The target is Tick transposon, from Caligus rogercresseyi.

Target sequence: MEETREEACSLTAFKAPAFCHQDPKMWFDILEIMFKSNNIKKSGIRFSHATGLLPTDVLCKVSDVISRLGDSDTPYEVLKNAILERSQVTLTARFRSY

Starting binder sequence: SARAEFLRLLFEDEELKELFEFAGLSEEQFERLVDLLVQAYESGGYSPESIRAKAAAFIIGEIFEGEDSDDEDERERARKAKRIFRARRRLQ

In silico complex, binder last:
Amino acid sequence: MEETREEACSLTAFKAPAFCHQDPKMWFDILEIMFKSNNIKKSGIRFSHATGLLPTDVLCKVSDVISRLGDSDTPYEVLKNAILERSQVTLTARFRSY
Amino acid sequence: SARAEFLRLLFEDEELKELFEFAGLSEEQFERLVDLLVQAYESGGYSPESIRAKAAAFIIGEIFEGEDSDDEDERERARKAKRIFRARRRLQ
């Protein structure tokens, strides 16, 4: 019997932490654990949940990527990789890289 | 108002306008988008870029939700939206 709990309903049954600018990779790791426990497996559905949880300033930094994702088979993975690559250096760069 | 501002931004951004048109959002989906944009606006970080990013993410997310729908009509609409979106990108 597969996990059929599709009703996560974004309720507080699990607490998705606020996006972590200091460690975006850990944030995604936690999010993916929560996806698995709620039987959320499809990339497009993961994308929809992740964008709902991400702050607008983070989304703004990858806006160009988001605009190209309408036909992607792996939109969540593309989004995640873009955020990690663009935030790991510039977001954690000692505030001198404006 | 935030609703009026969203509509103005939608007409101003050709890519967002086309994405919105191709997604074929229901009235309920549109109201959720408006609520989401008002929330972003009230968080004190309003800018055209931030509103566009939030709207695009929502619209594209709804296309993916439709693709995964149990309703064949919704799946077909999502597939059509993706084909149109892909064709437009290739023209660039």

All structures and binding outcomes described here are computed, not measured.

Problem: Trial 1 introduces K54R/F64R/R86E into the binder. Would this be predicted to mature affinity over the reference, the best design so far, which is initially the starting design?

Solution: No, predicted affinity erodes sharply, and the variant has no reliable binding pose. In the reference, binder K54 rests against target T56, F64 against target G44, F47, G70 and P75, and R86 forms a salt bridge with target D71. The substitutions put a charge on a largely nonpolar patch and an acid beside another acid. Either could explain the loss.

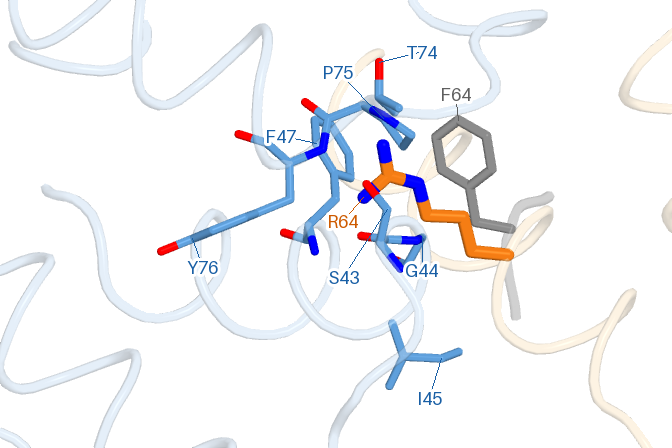
F64R near target G44, I45, F47 and P75, overlaid on the reference pose, with the old side chain gray, the new one orange and target residues blue. Only one of the repeated predictions is pictured each time, with dashes for its possible hydrogen bonds; the text goes by what most predictions agree on, which may be fewer bonds.

Problem: In trial 2, is I63D/D68W/F85Q likely to harm binding?

Solution: Yes, it is predicted to be very harmful, and no dependable pose emerges. Binder I63 only grazes target G70, but D68 pairs with target K42 and F85 lies against target S67, R68 and G70. The variant gives up both a salt bridge and an aromatic surface, so the cause cannot be isolated.

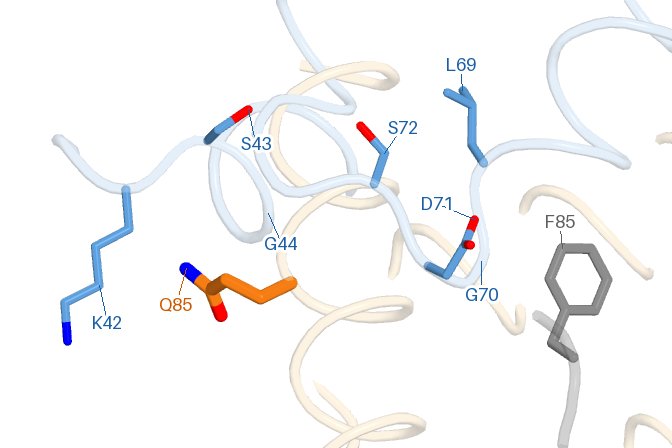
F85Q overlaid on the reference pose, with target L69, G70, D71 and S72.

Problem: If A57W/F64Q/D68S, in trial 3, were the only difference from the reference, would binding remain the same?

Solution: No, predicted binding falls steeply, with no trustworthy pose. Binder A57 fits against target T51 and I66, where tryptophan may be too large. Glutamine also removes the ring at binder position 64, and serine cannot replace the salt bridge to target K42. Any of these may contribute.

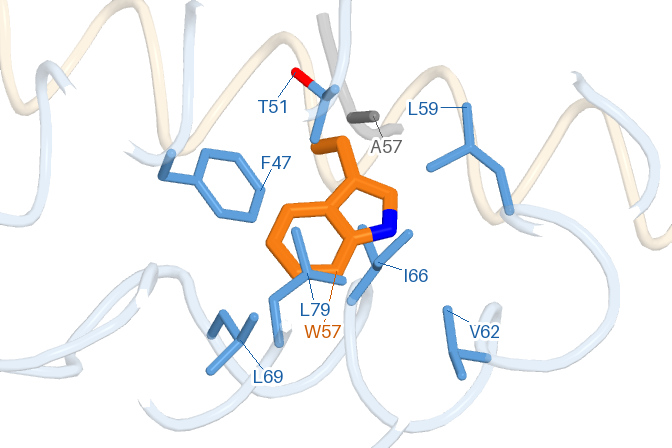
A57W overlaid on the reference pose, with target F47, T51, L59 and I66.

Problem: Would G61T, in trial 4, be considered an affinity-maturing substitution?

Solution: No, modelled affinity drops greatly and the pose becomes uncertain. Binder G61, in helix 4, just brushes target F47 and S48. Threonine branches close to the backbone, so it probably crowds this space, and it is also a relatively poor helix former.

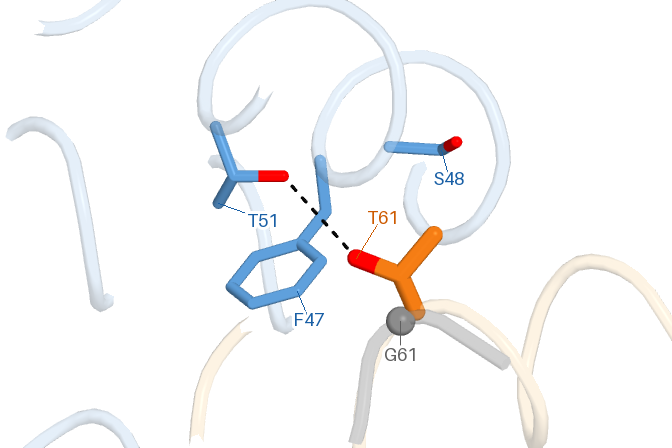
G61T with target F47, S48 and T51.

Problem: Is F64W, in trial 5, likely to be harmful to binding?

Solution: Yes, it is expected to do severe harm, leaving no convincing pose. Binder F64 sits among target G44, F47, G70 and P75. Tryptophan is also aromatic, which suggests that the trouble is the size or shape of its fused rings.

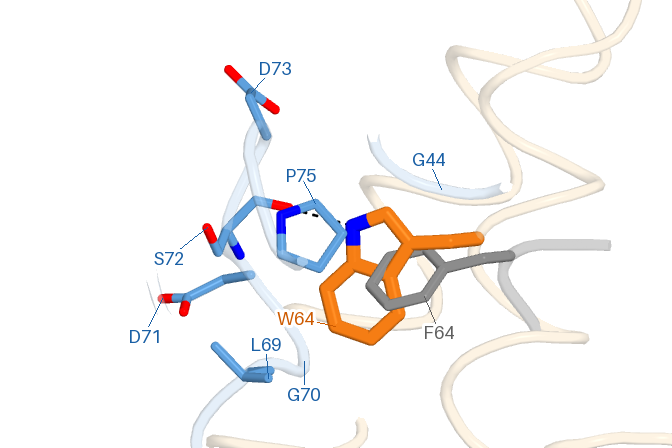
F64W with target G44, G70, S72 and P75.

Problem: Would binding stay the same with G61V/G66A/R86E in trial 6?

Solution: No, computed binding is much weaker, and the binder cannot be placed reliably. Valine, branched like threonine, may crowd target F47 and S48, while R86E replaces the attraction to target D71 with likely repulsion. Binder G66 makes no lasting target contact, and the effect of alanine there cannot be separated from the rest.

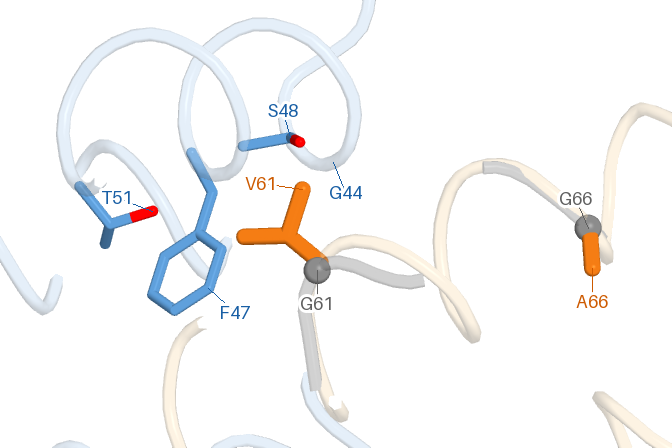
G61V and G66A overlaid on the reference pose, with target G44, F47, S48 and T51.

Problem: Would K54Y/A57E/R89L, in trial 7, count as affinity maturation?

Solution: No, it greatly erodes predicted affinity, and no pose is well supported. Tyrosine replaces the binder lysine that meets target T56, and glutamate brings a charge to target T51 and I66. Leucine cannot reproduce binder R89's salt bridge to target D71 or its hydrogen bond to the backbone of target R68. Several causes are therefore plausible.

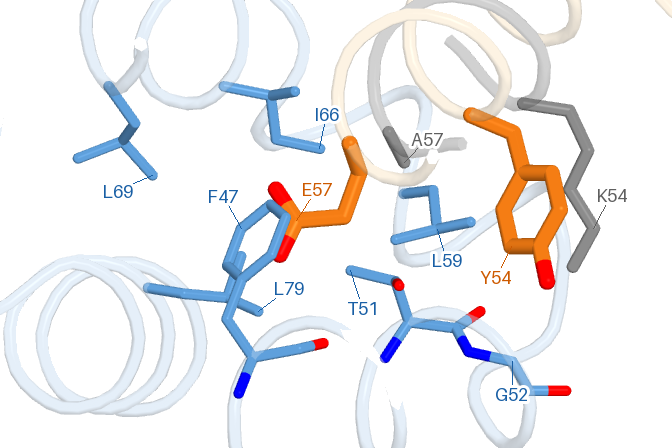
K54Y and A57E overlaid on the reference pose, with target F47, T51, L59 and I66.

Problem: Is R89Y, in trial 8, likely to hurt binding?

Solution: Yes, the predicted harm is large, and the pose is left unresolved. Binder R89, in helix 5, lies near the like charge of target R68, so a neutral residue could relieve some repulsion. Its salt bridge to target D71 and hydrogen bond to the R68 backbone apparently matter more.

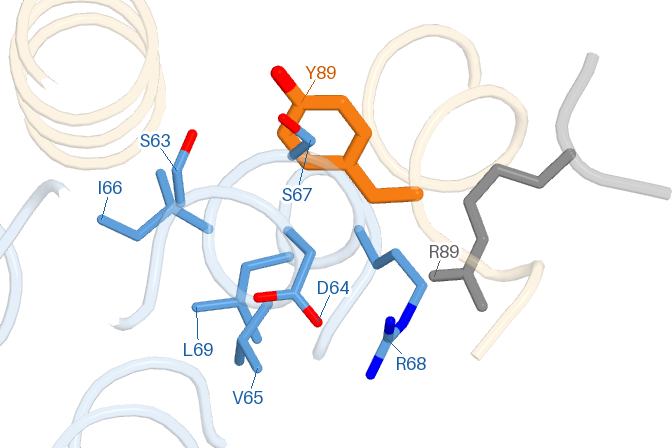
R89Y overlaid on the reference pose, with target I66, S67, R68 and L69.

Problem: If trial 9 differs from the reference only by A53Y/D68H/R89W, does binding remain the same?

Solution: No, it is predicted to decrease sharply, again without a credible pose. Binder A53 nestles against target L59 and C60, where tyrosine may not fit. The other substitutions remove the charges that pair with target K42 and D71, so no single one can be blamed.

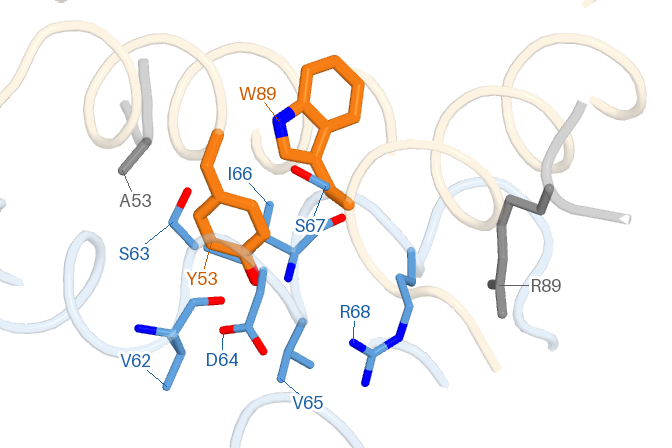
A53Y and R89W overlaid on the reference pose, with target S63, I66, S67 and R68.

Problem: Would A40L, in trial 10, be considered affinity-maturing?

Solution: Yes, predicted affinity improves, and this variant becomes the reference. Binder A40, in helix 3, has no steady contact with the target, whereas the longer leucine reaches target T56. Binder F64 also gains target L69, while binder I60 loses target I66 and S67. The added nonpolar contact may help, as may the shift in packing.

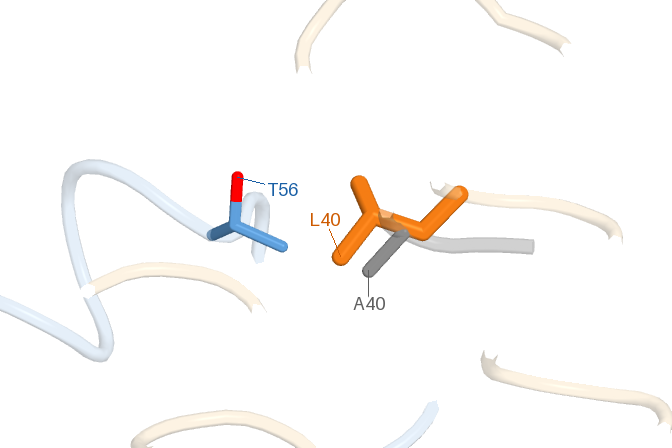
A40L with target T56.

Problem: Is G61A/I63V/F64Y, in trial 11, likely to be harmful to binding?

Solution: No, it is predicted to be highly beneficial, and all three substitutions join A40L in the reference. Binder A61 now packs against target F47 and S48, suggesting room for a methyl group though not a branched side chain. Y64 keeps the ring contacts with target G44, F47, G70 and P75, loses L69, and adds a hydrogen bond to the backbone of target S72. V63, like the isoleucine before it, only skims target G70.

Elsewhere, binder I60 regains target I66, L40 leaves target T56, and F85 loses contact with target R68 and D71. Alanine and tyrosine offer plausible explanations for the gain, but neither is tested alone.

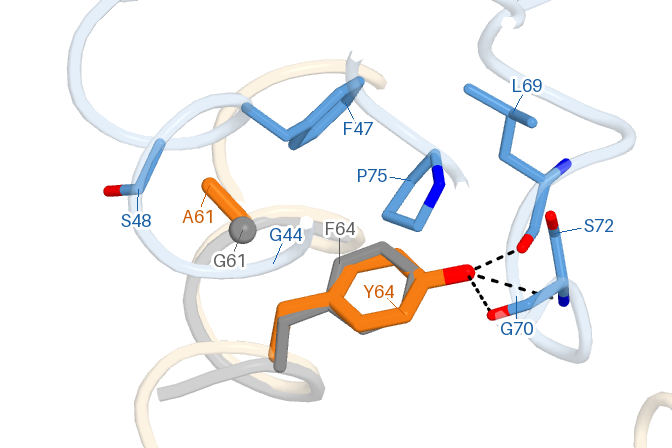
F64Y and G61A with target G44, F47, S48, G70, S72 and P75.

Problem: With A56H as the only difference in trial 12, would binding remain the same?

Solution: No, modelled binding decreases. Binder A56 lightly touches target I66 and S67, and histidine adds only a glancing contact with target S63. Meanwhile binder I60 loses target I66, so the larger side chain may disturb how helix 4 sits.

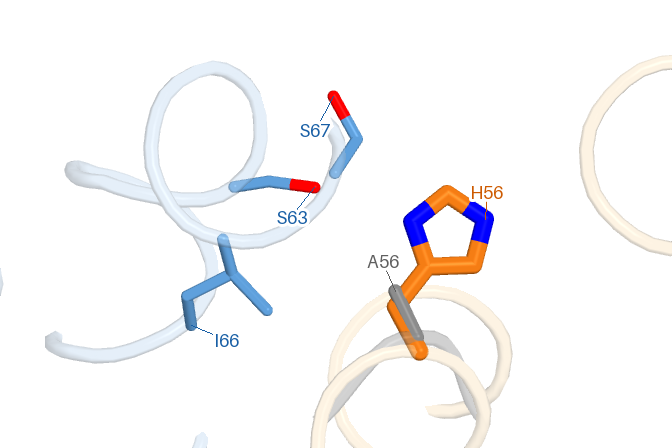
A56H with target S63, I66 and S67.

Problem: Would E15L/Y64W/K82L, in trial 13, be expected to mature affinity?

Solution: No, predicted affinity erodes severely, and no reliable pose is found. In the reference, binder E15 hydrogen-bonds to target S67 and K82 forms a salt bridge with target D73. Leucine can do neither. Tryptophan also replaces the tyrosine that bonds to the target S72 backbone, and it fared poorly by itself in trial 5, but the shares of the loss are unknown.

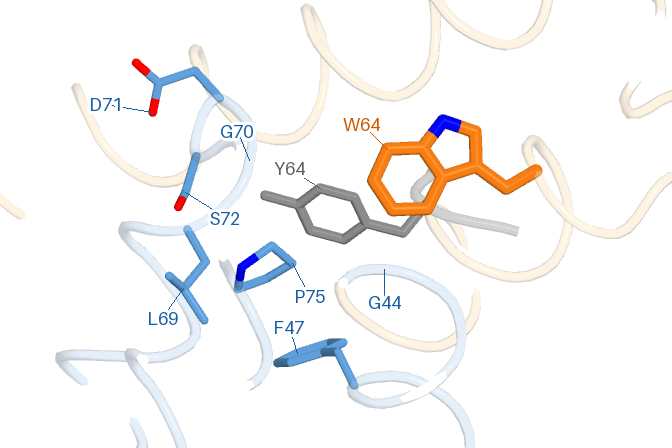
Y64W overlaid on the reference pose, with target G44, F47, G70, S72 and P75.

Problem: Is R89M, in trial 14, likely to damage binding?

Solution: Yes, it is predicted to be very damaging. Methionine settles against target R68, but the arginine's packing and salt bridge with target D71 are gone, and binder Y64 loses target F47. Together with R89Y, this suggests that the position needs positive charge more than bulk or length.

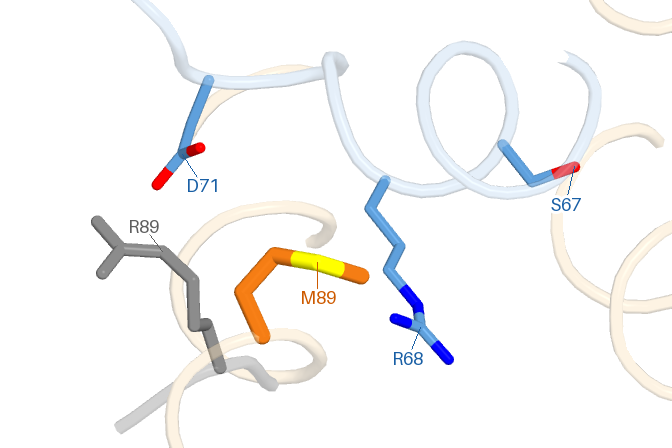
R89M with target S67, R68 and D71.

Problem: If F85I, in trial 15, were the only difference, would binding hold steady?

Solution: No, computed binding weakens. Binder F85 packs against target G70, whereas isoleucine merely grazes target L69 and G70. A flat ring probably covers the exposed glycine backbone better. Binder R89 gains a hydrogen bond to the target R68 backbone, which apparently does not compensate.

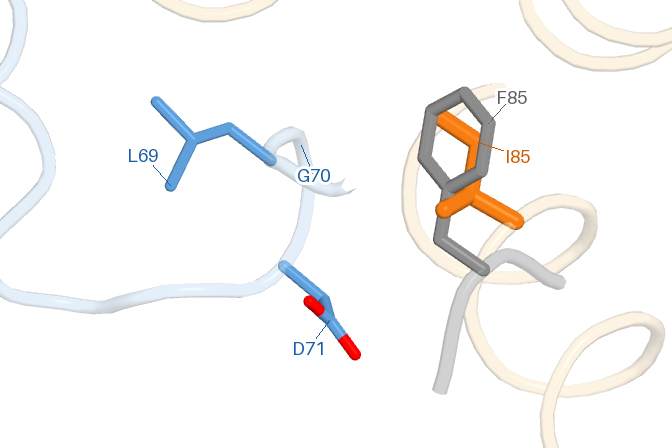
F85I with target L69, G70 and D71.

Problem: Would I51V, in trial 16, be considered an affinity-maturing substitution?

Solution: Yes, predicted affinity rises, and I51V is carried into the reference. Neither residue at this helix 4 position makes steady contact with the target, and binder Y64 loses its packing against target F47. The contacts do not explain the gain, which may arise within the binder.

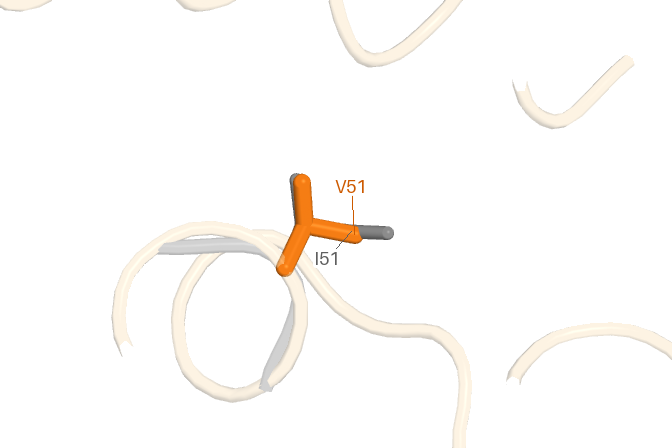
I51V, with no target residue close enough to draw.

Problem: Trial 17 applies A56H to the reference that now contains V51. Is it likely to be harmful?

Solution: Yes, and this time the predicted harm is large. Histidine packs against target S67, where alanine only brushed S67 and I66, but binder R88 loses its hydrogen bond to the target S67 backbone. As in trial 12, extra bulk here seems to come at the expense of a neighboring interaction.

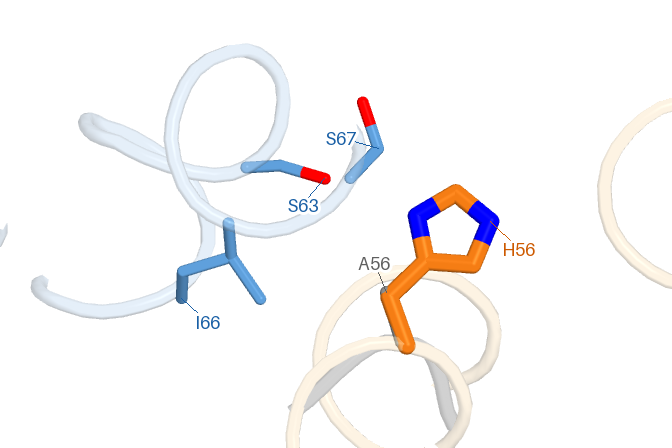
A56H with target S63, I66 and S67.

Problem: With G24E as the sole substitution in trial 18, would binding remain the same?

Solution: No, it is predicted to decrease. Binder position 24 lies in a loop and has no steady target contact before or after, and binder R86 even gains a hydrogen bond to the target D71 backbone. The contacts leave the loss unexplained, although the loop may need glycine's flexibility.

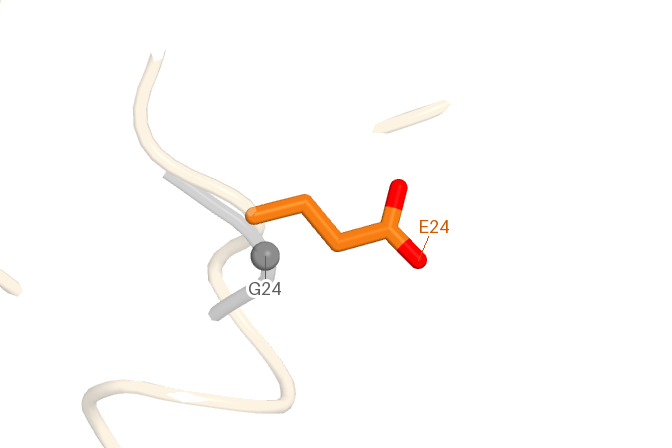
G24E, with no target residue close enough to draw.

The best design overall is that of trial 16, carrying A40L/I51V/G61A/I63V/F64Y. It is predicted to bind far better than the starting design, and its interface is modelled with confidence.

Final binder sequence: SARAEFLRLLFEDEELKELFEFAGLSEEQFERLVDLLVQLYESGGYSPESVRAKAAAFIIAEVYEGEDSDDEDERERARKAKRIFRARRRLQ

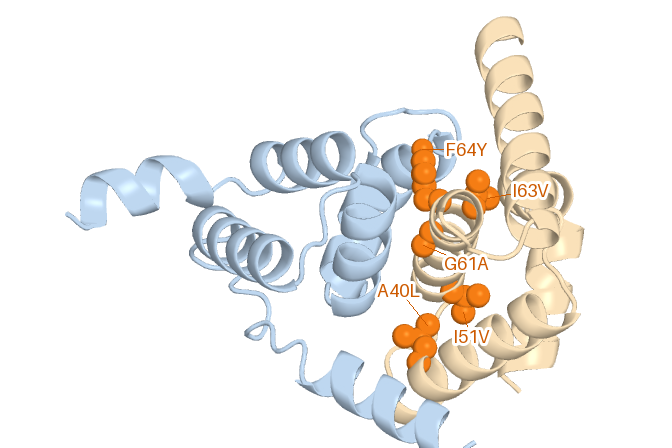
The whole final complex, with the target pale blue, the binder pale orange and side chains that differ from the start as orange spheres.

For this target, the predictions favor a closely fitting helix 4, with small side chains where it approaches the surface. Binder A53 meets target L59 and C60, A57 meets target T51 and I66, and A61 meets target F47 and S48, while alanine also outperforms histidine at position 56. Binder I60 supplies a larger nonpolar contact with target F47, I66, L69 and G70. Position 64 favors a single aromatic ring against target G44, G70 and P75, with the best design's tyrosine also bonding to the backbone of target G70 and S72. Phenylalanine at binder position 85 covers target G70.

Around this core, the predictions favor complementary polar groups. Binder D68 pairs with target K42, E65 bonds to target S48, R88 bonds to the target S67 backbone and, with the clearest support from single substitutions, R89 pairs with target D71. Leucine at binder position 40 and valine at 51 are favored without lasting contacts, as is glycine at 24. The predictions argue against tryptophan at 64, branched side chains at 61, added bulk at 56, isoleucine at 85 and an uncharged residue at 89.